Designing a minibinder for a Bacteroidota cupin protein

The target is a cupin type-1 domain-containing protein from Bacteroidota, or possibly one domain of it: MNATFEIYNLSDDGKIPNSKYPVIVYHRVFSLEGNQAADFLENRFAENGWSNAFRWRVYDYHHYHTNTHEVLGVYAGNAILQIGGPEGEKLEAQIGDVIVLPAGTGHISLSHSSDFAVVGAYPNAAEPDLIRIDDQRPEGVRETVDAVPVPDLDPIFADHASGVVQSWNERTGR

The starting design is an 82-residue minibinder: MSDDDDDEKEKELKILLEMIKDIFKWFEDKIKQFPEQAKEIKESDDLSDDEKEELIEKKKTSLIKRFERIFEQMVGDLEKVL

Backbone model:
């Protein structure tokens, strides 16, 4: 299968900080499904430094993590996700998709199939916090989000010259 | 045409049950890991005793809150299926 990808730039909207780094969505990363796909995703993510994995859905309220980036790999079903807050982009997520969410990125599941499931993982086994859109926006959240380091490797591709590492390092400046 | 809804709900319940099994396994593993994580914090040279206790409490609270959030969604999913 030939993987493709999309890049989404999402601005701070006052409620949801979002990130200077883009969201990256890879499509058709793999052709496996179900538990075999979930095993593949967990192993691939962990090999590339993205661990502390779980298997579940995406929450049905707008939320973000201030302290870590997150990758989601879709191993079953489909969903309509929204990223960047209530005015943000809607994504059709399906099996074979891998979605890389920089720290601060608002996300929600607007609707999903009964079998929708993802593997989620975090650089360096980070333990994510969770802020809901209705929570008070934390003081200093912009600085907190911006301070989360660019990971050494893309969660799917180990190459420093492409994917997350290339796109995000271009945004850190020098 | 009798019970298409019931057949679909049984399929959805089976899928949800498998996901519930996976997330409980994850939570079990997290509980088993917690004592070693707490020990590593207690053995830190960089933190005061108060800072160690605060960090351990924060990690405990974070784990419990994460389970609570997943459980809330699980309840909502069950209400739709049952």
């Amino acid at each position: 299968m030939n993987a493709t990808f999309e890049i989404y730039n999402l601005s701070d909207d006052g409620k949801i900080p979002n990130s200077k780094y883009p969201v990256i969505v890879y499509h058709r990363v793999f052709s496996l499904e179900g538990n075999q796909a979930a095993d593949f995703l967990e192993n691939r993510f962990a090999e590339n430094g993205w661990s502390n994995a779980f298997r579940w859905r995406v929450y049905d309220y707008h939320h973000y993590h201030t302290n870590t980036h997150e990758v989601l790999g879709v191993y079953a079903g489909n969903a309509i996700l929204q990223i960047g807050g209530p005015e943000g982009e809607k994504l059709e997520a399906q099996i074979g998709d891998v979605i890389v969410l920089p720290a601060g990125t608002g996300h929600i599941s607007l609707s999903h199939s009964s079998d929708f499931a993802v593997v989620g993982a975090y650089p360096n086994a980070a333990e994510p916090d969770l802020i809901r859109i209705d929570d008070q926006r934390p003081e200093g959240v912009r600085e907190t989000v911006d301070a989360v380091p660019v990971p050494d490797l893309d969660p799917i591709f180990a190459d420093h010259a492409s994917g997350v590492v290339q796109s995000w390092n271009e945004r850190t400046g020098r | 045409m009798s019970d298409d809804d019931d057949d679909e709900k049984e399929k959805e319940l089976k899928i949800l049950l498998e996901m519930i099994k996976d997330i409980f396994k994850w939570f079990e593993d997290k509980i088993k890991q917690f004592p070693e994580q707490a020990k590593e914090i207690k053995e830190s040279d960089d933190l005061s005793d108060d800072e160690k206790e605060e960090l351990i409490e924060k990690k405990k609270t974070s784990l419990i809150k994460r389970f609570e959030r997943i459980f809330e969604q699980m309840v909502g999913d069950l209400e739709k299926v049952l």

The site consists mostly of target loops, with aromatic F54, W56 and Y59 among charged neighbours such as R55 and R57. Binder helix 1 meets this patch with M19, I23 and W26, and helix 2 with I70, Q73 and M74. All structures and binding outcomes here are computed predictions, with no measurements behind them.

What happens when the starting design takes E12D, R69F and D77T? Binder E12 rests against target S114, R69 lies on target Y59 and L130, and D77 forms a salt bridge with target R57. The candidate is predicted to bind worse and is dropped. F69 adds contact with target R132, but T77 has only a hydrogen bond to R57, and D12, while hydrogen-bonding to S114, sits near the target's negative D115. Poorer charge matching may be the cost, though no mutation is isolated.

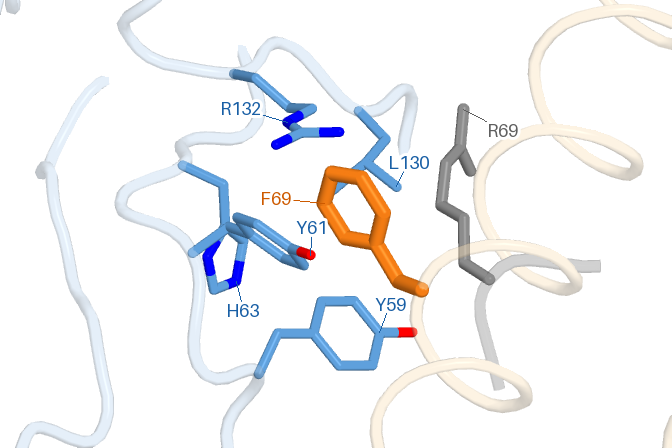
R69F beside target Y59, L130 and R132, with the old side chain gray, the new one orange and target residues blue. Throughout, dashed lines are the polar contacts of just the one model drawn; the text follows the consensus of the predictions, so the two can differ.

How does D22T fare, given that binder D22 only grazes target N35, R55 and Y75? It comes out ahead in the prediction and becomes the current lead. T22 settles against R55, which may outweigh the loss of a hydrogen bond between binder R66 and target Y122.

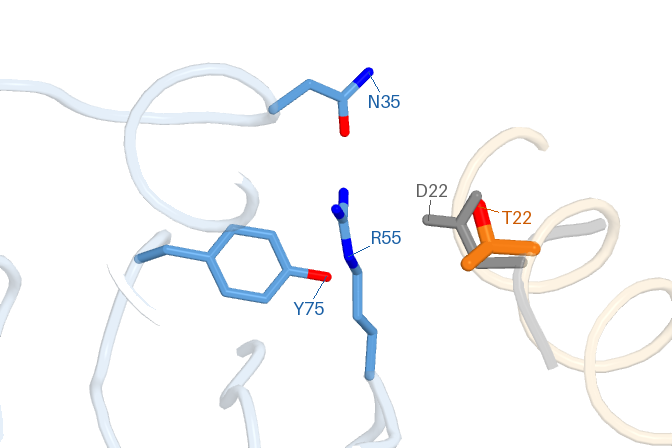
D22T with target N35, R55 and Y75.

What about E12L with R69K? In the current lead, E12 hydrogen-bonds to target S114, and R69 lies on target Y59 and L130. This candidate is expected to be a weaker binder and is set aside. L12 still touches S114, while K69 meets target Y59 and Y61 and pairs with D60. That new salt bridge may not repay the lost hydrogen bonds to S114 and from binder W26 to the backbone of target A53.

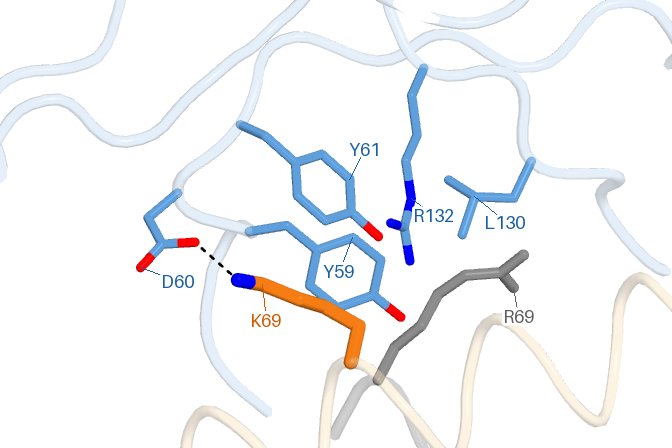
R69K among target Y59, D60, Y61, L130 and R132.

Does E68K matter, when binder E68 on helix 2 has no lasting contact with the target? The mutation is predicted to be deleterious and is not kept. K68 makes no lasting contact either, so the contacts leave this unexplained.

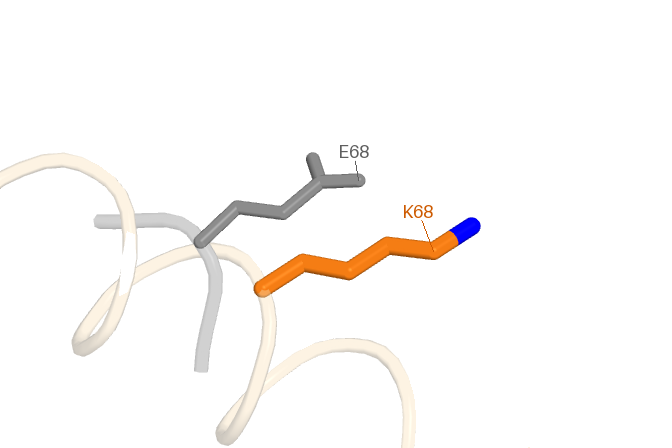
E68K, with no target residue near enough to draw.

What follows from E12K and I20A, where E12 hydrogen-bonds to target S114 and I20 just brushes target W56? The pair is predicted to be beneficial and joins D22T in the current lead. K12 touches S114 without the hydrogen bond, and A20 still brushes W56. A positive charge may suit the neighbourhood of target D115, but no salt bridge appears, and either mutation could be responsible.

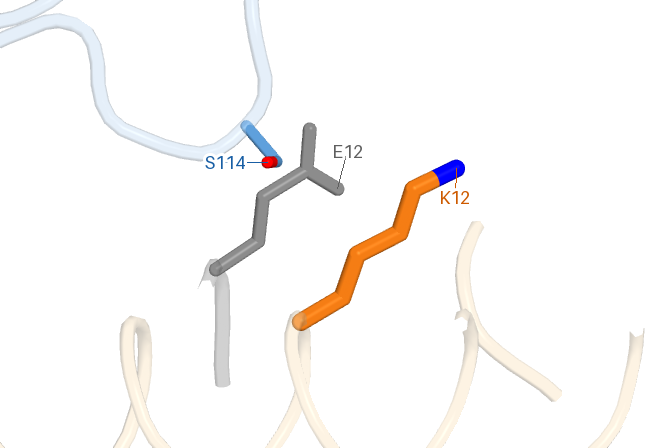
E12K next to target S114.

What does K30H do to a binder whose K30 hydrogen-bonds to target N52 and forms a salt bridge with target E127? The candidate comes out far behind in the prediction, so K30 stays. H30 scarcely reaches N52, and the salt bridge is gone, although binder S62 gains a hydrogen bond to E127. Histidine, shorter and mostly uncharged, probably cannot supply lysine's reach and charge.

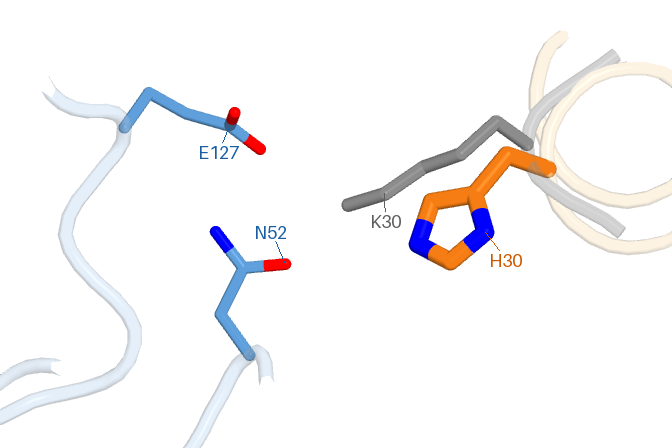
K30H with target N52 and E127.

Suppose L17F is combined with T22D, when binder L17 has no stable target contact and T22 leans on target R55: which way does the prediction move? Binding is predicted to be far worse, and the current lead stands. D22 still leans on R55 and F17 remains off the interface, so the contacts offer no explanation. The bulky ring might disturb the binder's own packing, but it is not tested alone.

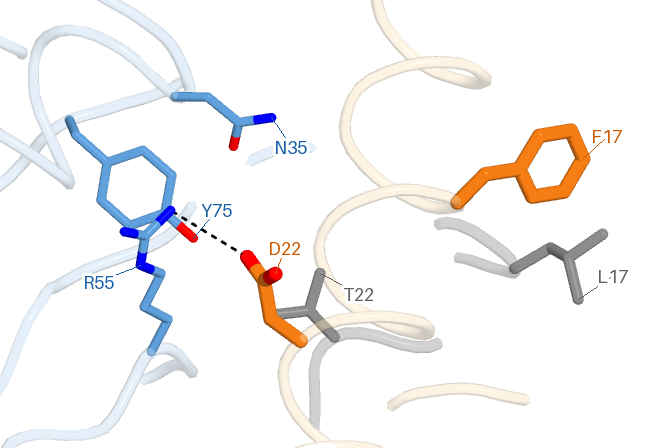
T22D and L17F, with target N35, R55 and Y75.

How do D6L, T22D and R69M behave together? Binder D6 is off the interface, T22 touches target R55, and R69 lies on target Y59 and L130, close to the target's similarly charged R132. The set is predicted to be neutral and is not adopted. M69 spreads across target Y59, Y61, L130 and R132, and binder K65 pairs with target D135. However, D22 hardly meets R55, and binder W26 loses its hydrogen bond to target A53, so gains and losses may cancel.

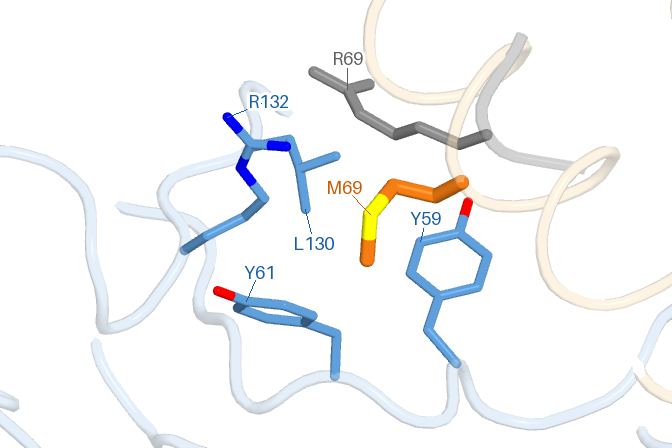
R69M against target Y59, Y61, L130 and R132.

What comes of M19Y with K80L? Binder M19 nestles among target W56, R57 and A117, whereas K80 only skims target H112. The candidate is expected to be a far weaker binder and is discarded. No reliable bound arrangement emerges, so its contacts cannot be read. A rigid tyrosine may not fit where flexible methionine does, although K80L could contribute.

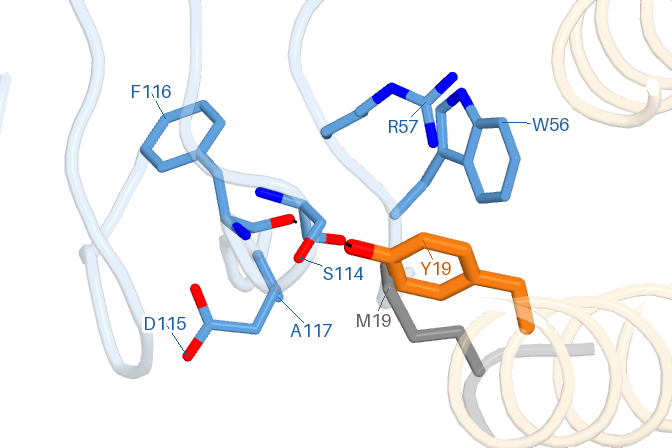
M19Y with target W56, R57, D115 and A117.

And T22D with R69M alone, again replacing the threonine on target R55 and the arginine on target Y59 and L130? The prediction puts this level with the current lead, which stays. M69 makes the same broad contacts as before, D22 has no steady partner, and the hydrogen bond from binder W26 again disappears. The matching outcome suggests that D6L does little.

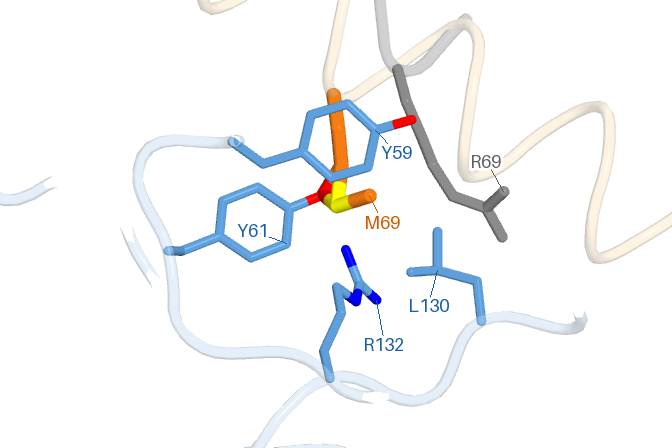
R69M beside target Y59, Y61, L130 and R132.

Where do K12Q, L16I and R66G take the design? Binder K12 touches target S114, L16 grazes target R57, and R66 lightly meets target F54, Y59, Y122 and P128. This candidate is predicted to bind far worse and is rejected. It has no dependable placement on the target. Glycine tends to destabilize helices, making R66G in helix 2 a plausible but unproven cause.

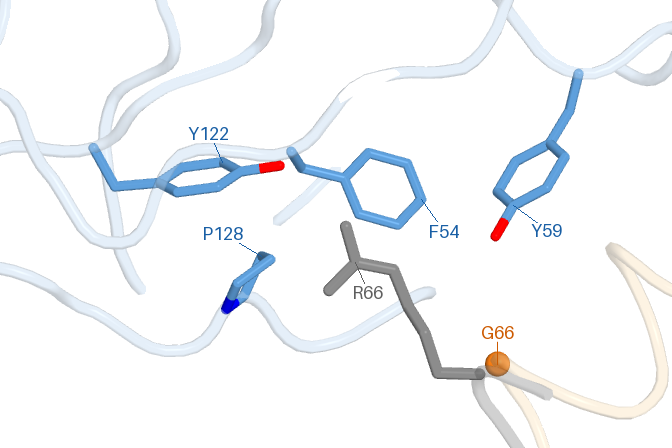
R66G near target F54, Y59, Y122 and P128.

What is the effect of W26M with E72R? Binder W26 rests on target F54 and hydrogen-bonds to the backbone of target A53, while E72 hardly reaches target R132. The pair comes out behind in the prediction and is not retained. M26 still meets F54, R72 finds no stable partner, and binder K59 replaces K30 in pairing with target E127. Methionine lacks tryptophan's broad ring and hydrogen-bond donor, which may explain the decline.

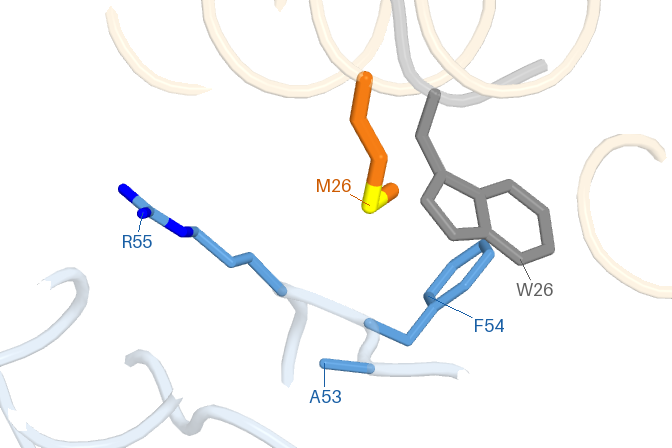
W26M with target A53, F54 and R55.

How about I23L and K30A, where I23 sits on target W56 and K30 bonds with target N52 and E127? They are predicted to be strongly deleterious, leaving the current lead in place. The modelled complex is too uncertain to interpret. Alanine cannot make lysine's polar contacts, which fits the K30H result, but leucine's different branching may also matter.

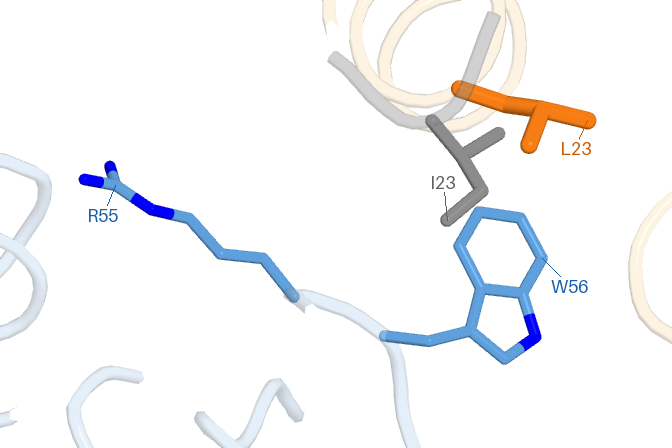
I23L beside target R55 and W56.

What do T22D, F27M and Q73M do together? Binder T22 leans on target R55, and F27 has no steady target contact. Q73 hydrogen-bonds to target W56 and the V58 backbone while touching R57 and Y59. The candidate is expected to be a stronger binder and becomes the current lead. M73 lies across target F54, W56, R57, V58 and Y59, D22 hydrogen-bonds to target N35, and M27 stays off the interface. Binder L16 now rests on W56, though W26 and K30 lose their hydrogen bonds to target A53 and N52. Flexible, nonpolar methionine plausibly suits the aromatic patch, but the credit belongs to the set.

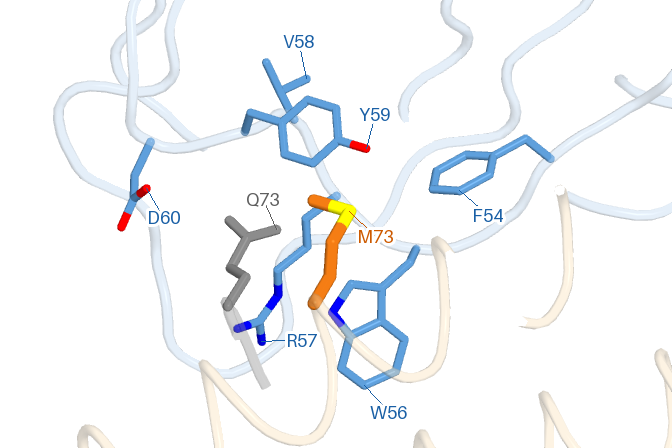
Q73M among target F54, W56, R57, V58 and Y59.

How does E68K fare in this setting, with binder E68 still lacking a steady target partner? It is predicted to be neutral and is left out. K68 also lacks a partner, and the contacts do not show why the earlier penalty disappears.

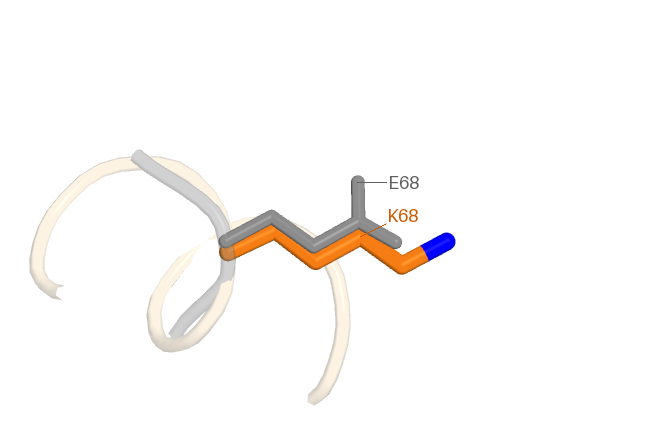
E68K, with no target residue close enough to appear.

The best design overall carries E12K, I20A, F27M and Q73M, with position 22 back at aspartate, and is predicted to bind far better than the start, with a confidently modelled interface: MSDDDDDEKEKKLKILLEMAKDIFKWMEDKIKQFPEQAKEIKESDDLSDDEKEELIEKKKTSLIKRFERIFEMMVGDLEKVL

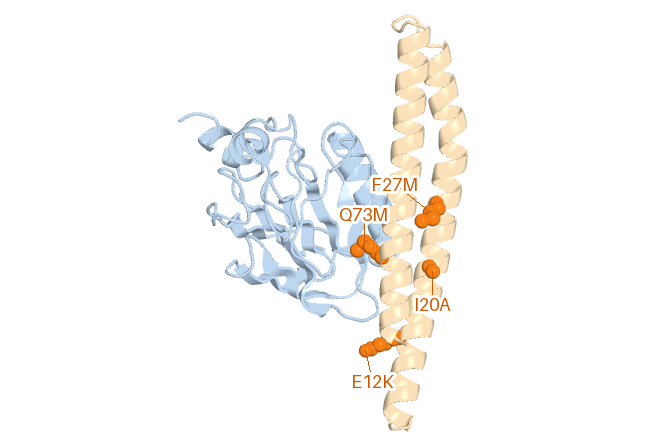
The final complex, with the target pale blue, the binder pale orange and side chains that differ from the start as orange spheres.

The predictions favor a nonpolar binder face over target F54, W56 and Y59, supplied by L16, M19, I23, W26, I70, M73 and M74, with I15 covering target S114 and D115. Methionine appears to suit positions 19 and 73, and tryptophan position 26, although each is tested only alongside other mutations.

Around that face, they favor complementary polar side chains. In the final model, binder K30 and W26 engage target E42, binder D77 and K80 pair with target R57 and D60 respectively, and binder S62 and R66 hydrogen-bond to target N52. Binder R69 hydrogen-bonds to target Y122, while the choice between aspartate and threonine at position 22 seems to depend on the surrounding mutations.

The predictions argue most directly against giving up the long, positive side chain at binder position 30, and more tentatively against aromatic rings at 17 or 19, glycine at 66, and losing the negative charge at 77.